Editing a nanobody against a Xanthomonadales DUF4440 protein

The target was a DUF4440 domain-containing protein from Xanthomonadales.

Target sequence: MTTRAEILELERAFWQAMVDQQPTKAAALLPEKASMVSMYGVHHFSPAEYVAMAEQGTARVTGFSFSDEEVFFPIDDVAILTYKVRQNFEVDGKPQEMICFDSTTWAKRDGKWLAAAHTETPAQQGKPA

Starting nanobody, numbered sequentially along the chain like the target: QVQLQESGGGLVQTGGSLRLSCKASGRLSDLNLLAWSRQAPGKQREFVASIISPGDRTYYSGSVKGRFTVSRDNAKETVYLQMNDLKPEDSAVYYCAASRNPFGYGGSDVVDYWGRGTQVTVSS

Structure prediction before any mutation:
Amino acid sequence: MTTRAEILELERAFWQAMVDQQPTKAAALLPEKASMVSMYGVHHFSPAEYVAMAEQGTARVTGFSFSDEEVFFPIDDVAILTYKVRQNFEVDGKPQEMICFDSTTWAKRDGKWLAAAHTETPAQQGKPA
Amino acid sequence: QVQLQESGGGLVQTGGSLRLSCKASGRLSDLNLLAWSRQAPGKQREFVASIISPGDRTYYSGSVKGRFTVSRDNAKETVYLQMNDLKPEDSAVYYCAASRNPFGYGGSDVVDYWGRGTQVTVSS
Repeated sequence: MTTRAEILELERAFWQAMVDQQPTKAAALLPEKASMVSMYGVHHFSPAEYVAMAEQGTARVTGFSFSDEEVFFPIDDVAILTYKVRQNFEVDGKPQEMICFDSTTWAKRDGKWLAAAHTETPAQQGKPA
Repeated sequence: QVQLQESGGGLVQTGGSLRLSCKASGRLSDLNLLAWSRQAPGKQREFVASIISPGDRTYYSGSVKGRFTVSRDNAKETVYLQMNDLKPEDSAVYYCAASRNPFGYGGSDVVDYWGRGTQVTVSS
């Protein structure tokens, strides 16, 4: 039986791979079609597409801290994780910080948990400059 | 570092059309989220349209879908917003926005670069 702690470890492994700039390691946790939902739209991507985009970017996560974590198993092979994240990142070498509310749907396929869908909402909305 | 500069705003009558341009100072093909947002007086900034790589998928808010078209021309380092059938409620400052890596963390909500905005005013 998969536990809350095991799902959290998988989520941390994805974020740690981003911090470590190892996009192929993060992509190993993705199914062939993964989704991300944000205020700017719905992104569908494969592991290969994830790696290609990650290798082009100058924004990168440099640290993260989870809080208020909750894990639900609506069925045995599906876990829904919700949490608050304080993330540190750089854009063109300039450090920034953001607090977001996130969810990830993990689905088990052929004995392996994969991050099928991720949503992220900033804790506070800003105005344009 | 990338700078974004919008142009093409102005005064137009209801039912009219405008085409906004956003020129990037760097290579547009490296900007994998390109978006337009707008802010009317007394309202929060709202999403208008986006074009997302890979695949150049486009998304529109419900209020503009079918009337507005976002596109890009990488050779000219320019993203466009074609606005047709304009209504008074489309009056706002329109902002160009971009991100290099919308997938690299939960930060698809992180816009790396914002333009200064261009005013669109739709008269009755």

All the structures and binding effects described here were computed, and none was measured.

Design 1. With L33F/D109L, predicted affinity decreased relative to the starting nanobody, our baseline. The binder's Leu33 in CDR1 had rested against target Tyr40, and its Asp109 in CDR3 against target Pro122. The variant could not be placed reliably, so we could not tell whether the larger ring or the loss of a polar group was responsible.

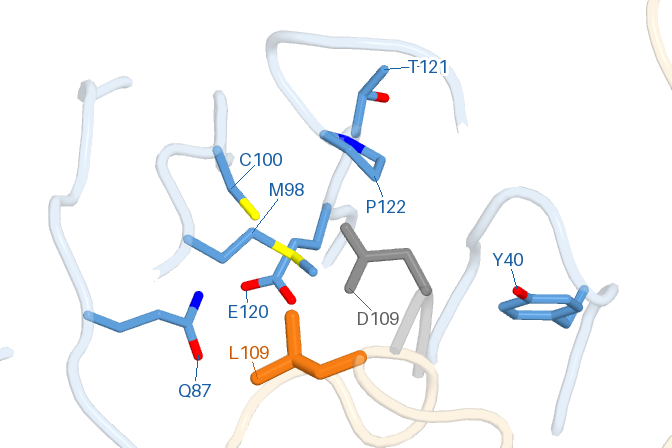
D109L is shown near target Tyr40, Glu120 and Pro122, with the old side chain gray, the new one orange and target residues blue. The close-ups each come from a single predicted structure, whose polar contacts are dashed; the description keeps to bonds found in a majority of the models.

Design 2. A35D/S53V was strongly disfavored by the calculation. The binder's Ala35 in CDR1 had touched target Tyr40, while Ser53 in CDR2 only grazed target Met53. No dependable binding geometry emerged. Burying a carboxylate beside an aromatic ring could be costly, although the valine might also have contributed.

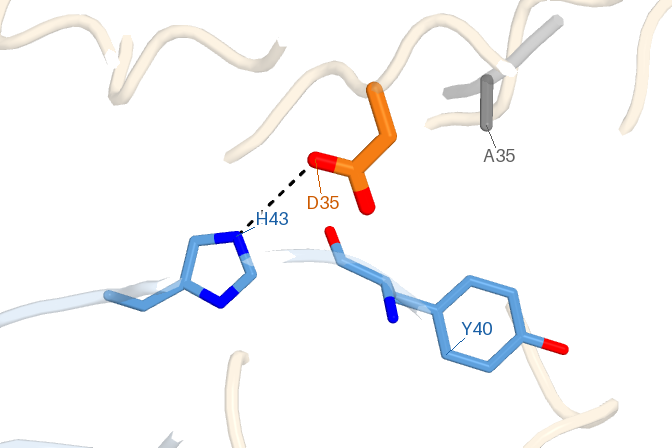
A35D is shown with target Tyr40 and His43.

Design 3. Y105W/D109N made the modelled interaction stronger. In CDR3, Tyr105 had lain against target Ala59 and Phe89. The tryptophan sat elsewhere, in a pocket lined by target Phe14, Trp15, Met18, Leu30, Thr104, Ala115 and His118, with hydrogen bonds to Glu11 and His118. The binder's Asn109 kept the contact with target Pro122 and added hydrogen bonds to the backbone of Met39 and Glu120, while its Gly107 backbone bonded to target Gln87. An indole plausibly suited the largely hydrophobic pocket, and a neutral amide the acidic neighborhood of Glu120, but neither edit was tested alone. Both entered the baseline.

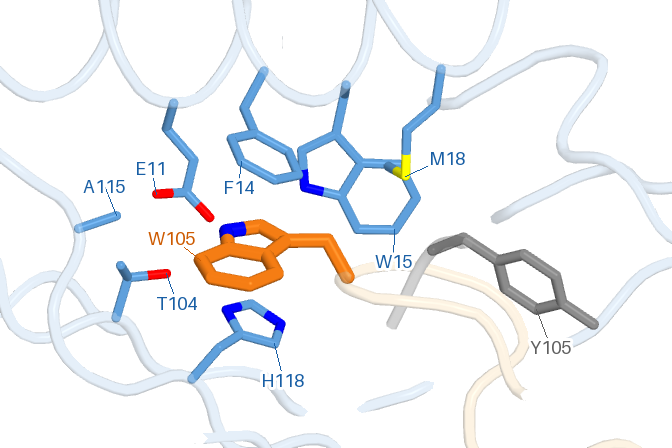
Y105W is shown among target Glu11, Phe14, Trp15, Met18 and His118.

Design 4. S53Q left computed binding about the same. The binder's Ser53 had only brushed target His43, and the glutamine hydrogen-bonded to it through its own backbone, which needs no particular side chain. Binder Asp112 also gained a hydrogen bond to target Thr58. Neither brought a clear benefit, and we kept the baseline.

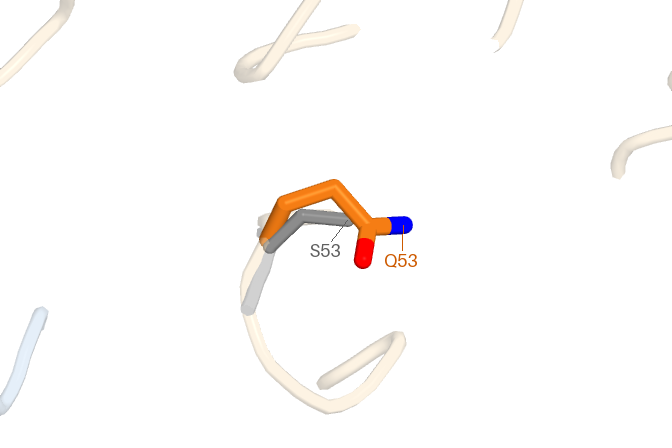
S53Q is shown with no target residue close enough to be drawn.

Design 5. With W105Y/G107H, predicted affinity was essentially unchanged. The binder's Tyr105 stayed in the pocket against target Phe14, Trp15, Met18 and His118, though without the tryptophan's hydrogen bonds. At binder position 107, backbone bonds to target Gln87 and Glu120 gave way to a histidine contact with Ala59. New contacts with target Met53 and Thr58 may have offset the losses. The pocket apparently accepted either aromatic residue, and the baseline stood.

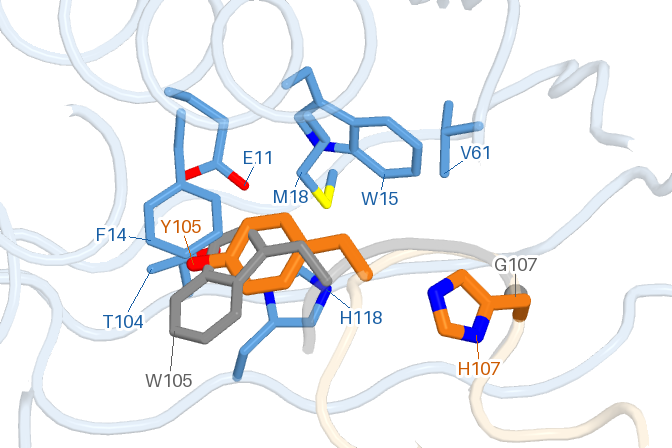
W105Y/G107H is shown with target Phe14, Trp15, Met18, Val61 and His118.

Design 6. S50F was expected to be a weaker binder than the baseline. Ser50 in CDR2 had hydrogen-bonded to the backbone of target Tyr40. Phenylalanine leaned against that residue but had no hydroxyl to offer. The binder's framework Phe47 also lost Tyr40, and its Tyr59 stopped packing against target Gly41 and Val42, suggesting that the ring crowded its neighbors away.

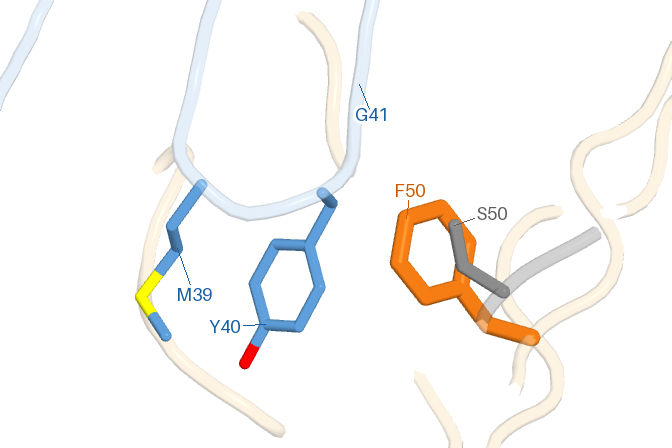
S50F is shown with target Met39, Tyr40 and Gly41.

Design 7. Computed binding went down with N32Q/R57Y. In CDR1, Asn32 had just reached target Met53 and Gln56, and the longer glutamine settled against Met53. In CDR2, Arg57 had hydrogen-bonded to target His44, whereas tyrosine found no lasting partner. Losing that long, flexible donor was a plausible cost, though the two edits could not be separated.

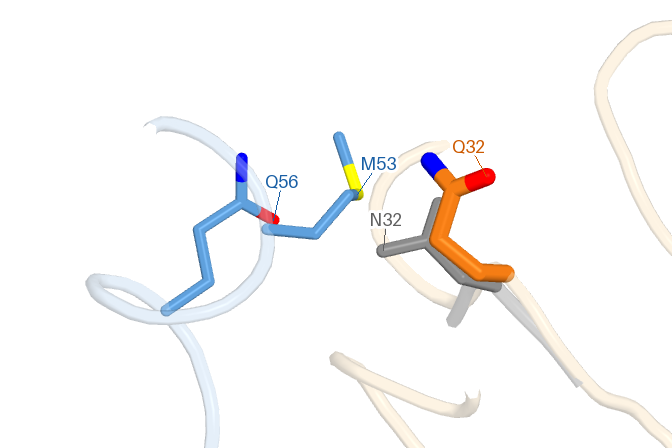
N32Q is shown with target Met53 and Gln56.

Design 8. Y59V/G106Y made the modelled interaction much weaker. Tyr59 in CDR2 had covered target Gly41 and Val42 and hydrogen-bonded to the Val42 backbone. Gly106 in CDR3 had sat lightly against target Trp15, Met18, Val61, Gln87 and Glu120. The variant had no trustworthy placement, so we could only infer that valine was too short, that tyrosine overfilled the glycine's space, or both.

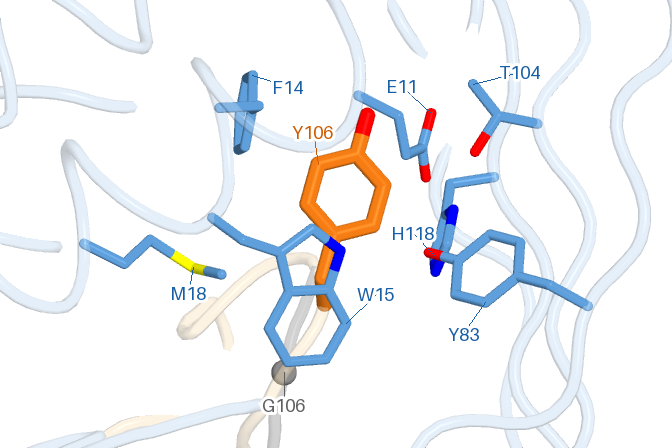
G106Y is shown with target Phe14, Trp15, Met18, Tyr83 and His118.

Design 9. For S50G/R57F, predicted affinity decreased sharply. These CDR2 edits removed the side chains that had hydrogen-bonded to the target's Tyr40 backbone and to His44, and the calculation could not settle on a complex. Designs 6 and 7 had each given up one of these bonds, so the result was consistent with a need for polar groups along this edge of the target.

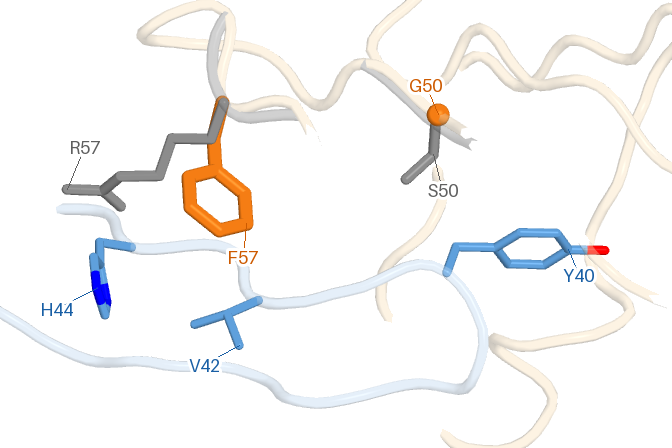
S50G/R57F is laid onto the earlier design's pose, with target Tyr40, Val42 and His44.

Design 10. N109Y was neither favored nor disfavored by the calculation. The binder's tyrosine spread across target Ser38, Met39, Glu120, Thr121 and Pro122. It kept a hydrogen bond to the Glu120 backbone but lost the asparagine's bond to Met39. Binder Ser108 and Val110 also let go of target Met36 and Met98, respectively. The gains and losses seemed to cancel, and Asn109 stayed.

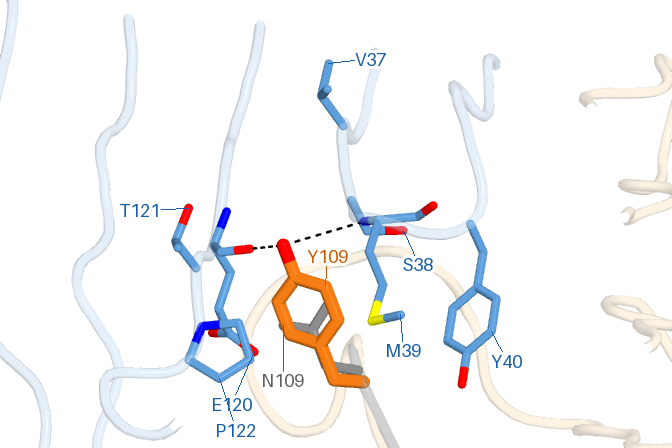
N109Y is shown with target Ser38, Met39, Glu120, Thr121 and Pro122.

Design 11. Computed binding went up with R100K. In the baseline, Arg100 of CDR3 had only skimmed target Gln56 and Gly57, where a helix gives way to a loop. Lysine lay more closely against both, and binder Ser108 gained a hydrogen bond to target Glu120. Since the positive charge was preserved, the slimmer side chain probably fitted this surface better. Lys100 joined the baseline.

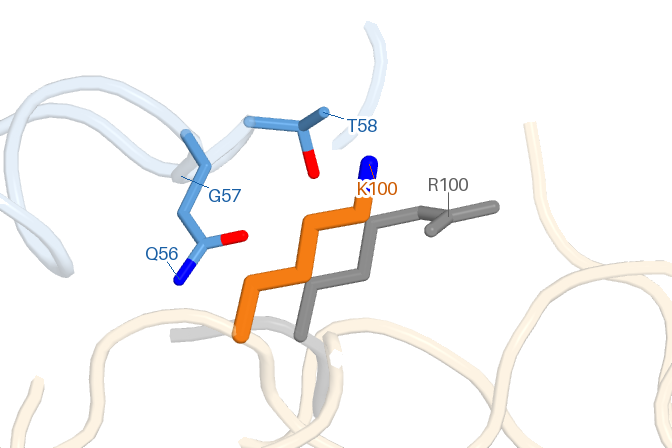
R100K is shown with target Gln56, Gly57 and Thr58.

Design 12. I52F/N109L was disfavored by the calculation. Ile52 in CDR2 had lain along target Gly41, Val42 and His43, and phenylalanine exchanged Val42 for Tyr40. The binder's Leu109 reached target Tyr40 and Met98 but could not reproduce the asparagine's hydrogen bonds. Binder Pro102 also lost target His43, and the Ser108 backbone lost its bond to target Glu120. Added hydrophobic bulk apparently did not repay these losses.

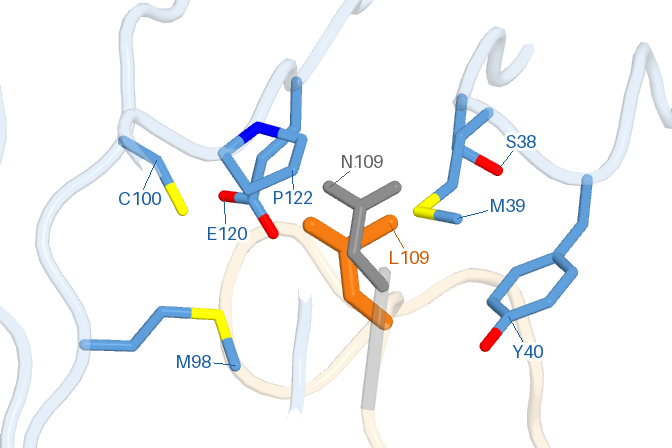
N109L is shown with target Met39, Tyr40, Met98, Glu120 and Pro122.

Design 13. G106L/V111Y was expected to be a far weaker binder. In CDR3, Gly106 had lightly touched the target around Trp15 and Glu120, and Val111 had rested on target Tyr40. No reliable complex was found. As in design 8, a large residue at binder position 106 accompanied a steep predicted drop, hinting at a lack of room, though each time a second edit could have been responsible.

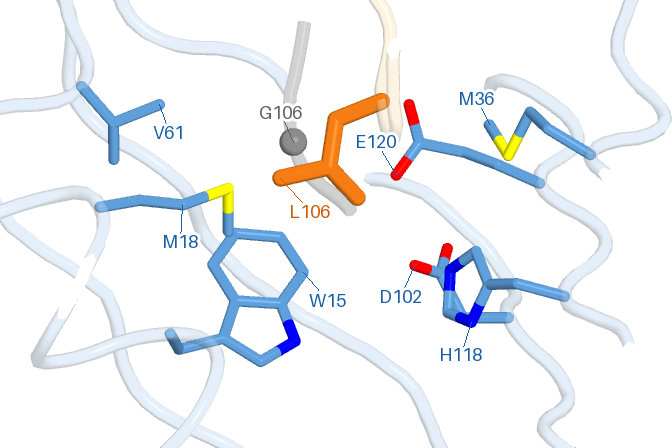
G106L is shown with target Trp15, Met18, Met36, His118 and Glu120.

Design 14. With I52Y, the modelled interaction got weaker. The binder's tyrosine touched target Tyr40 and Gly41 but gave up the isoleucine's contacts with Val42 and His43. Binder Pro102 again lost target His43, as it had with phenylalanine here in design 12. This single edit suggested that an aromatic ring at position 52 disturbed the way CDR2 and CDR3 met around that histidine.

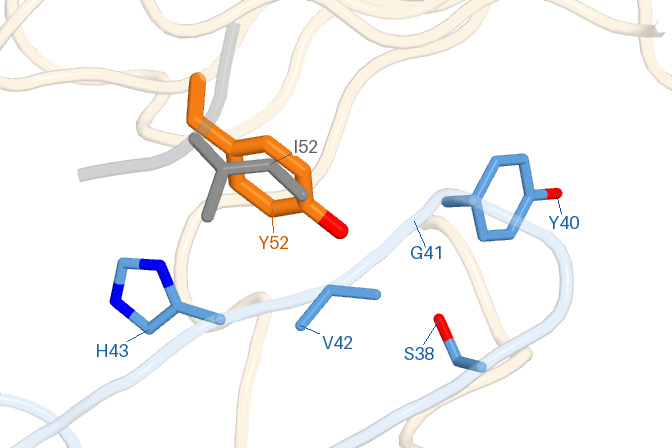
I52Y is shown with target Tyr40, Gly41, Val42 and His43.

Design 15. Predicted affinity increased with G104N/V111P. In CDR3, Gly104 had hardly reached target Met36 and Tyr50, whereas asparagine nestled against Met18 and Tyr50 and hydrogen-bonded to the latter. Pro111 kept the valine's contact with target Tyr40 and may have stiffened the loop. Binder Phe103 gained target Glu49, and the Gly106 backbone bonded to target Glu120. Binder Trp105 now touched target Glu11 without a hydrogen bond and lost Leu30, while Ser108 lost target Met36. Either edit could have supplied the gain, and both entered the baseline.

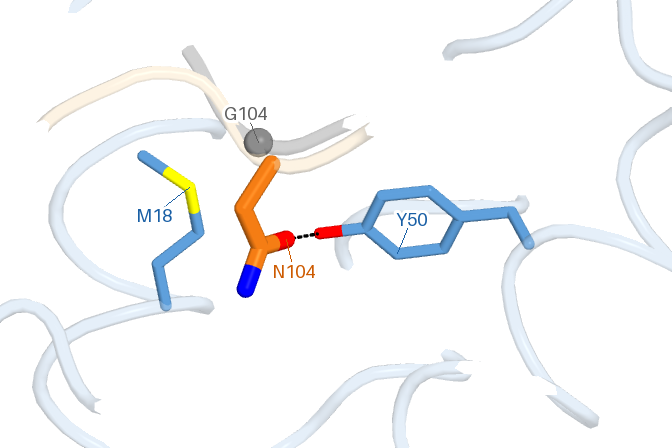
G104N is shown with target Met18 and Tyr50.

Design 16. Computed binding went down steeply with L33I/N101I. Ile33 in CDR1 kept the leucine's contact with target Tyr40 and added His43. In CDR3, Asn101 had rested on target Met53, but isoleucine met Gly57 and Ala59 instead. Binder Phe103 lost target Glu49 and Tyr50, and Gly106 lost its bond to target Glu120. New contacts with target Val42 and Val91 did not compensate. CDR3 may have been unseated, though we could not assign that to either edit.

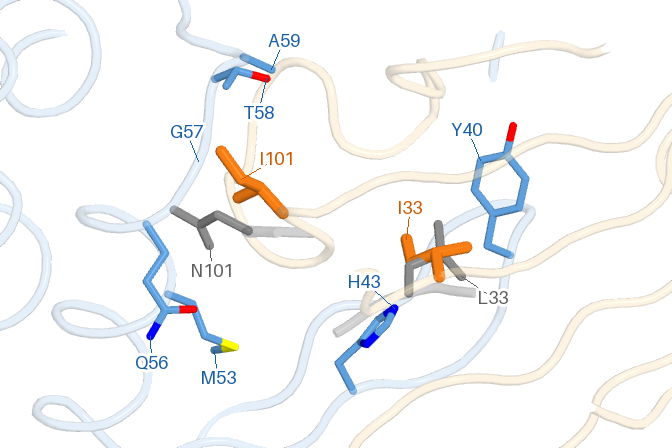
L33I/N101I is shown with target Tyr40, His43, Met53, Gly57 and Ala59.

The best overall was design 15, which carried R100K/G104N/Y105W/D109N/V111P, all in CDR3. It was expected to be a much stronger binder than the starting nanobody, with moderate confidence in the modelled interface.

Final sequence: QVQLQESGGGLVQTGGSLRLSCKASGRLSDLNLLAWSRQAPGKQREFVASIISPGDRTYYSGSVKGRFTVSRDNAKETVYLQMNDLKPEDSAVYYCAASKNPFNWGGSNVPDYWGRGTQVTVSS

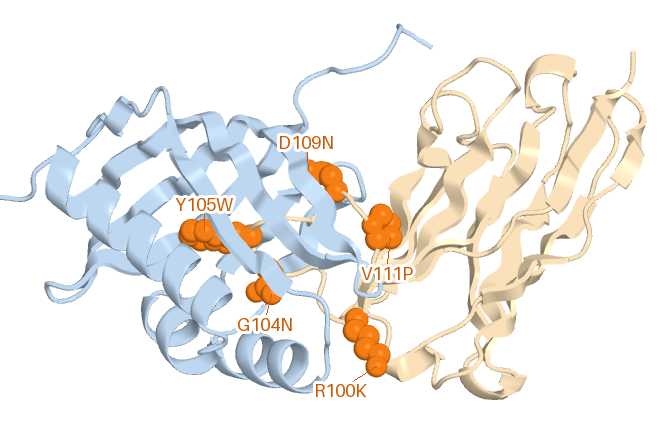
The whole final complex is shown with the target pale blue, the binder pale orange and the side chains that differ from the start as orange spheres.

For this target, the predictions favored an interface carried largely by CDR3. They placed an aromatic residue at binder position 105, tryptophan in the best design, in the pocket of target Phe14, Trp15, Met18 and His118. The binder's Phe103 covered target His43, Phe45, Tyr50 and Met53, and its Val110 met target Phe89 and Met98. Around these hydrophobic contacts, the calculation favored a lysine at 100 beside target Gln56, an asparagine at 104 bonding to target Tyr50, and a neutral hydrogen-bonding residue at 109, with asparagine and tyrosine about equal.

Along the target's stretch from Tyr40 to His44, the predictions favored keeping Leu33, Ala35, Phe47 and Pro111 of the binder around the tyrosine, with a small hydroxyl at 50, an aliphatic side chain at 52, and Arg57 and Tyr59 alongside. The clearest things to avoid were phenylalanine at binder position 50 and tyrosine at 52. On the weaker evidence of paired edits, the predictions also argued against bulk at 106, a charge at 35, aromatics at 57, and aliphatic replacements for the asparagines at 101 and 109.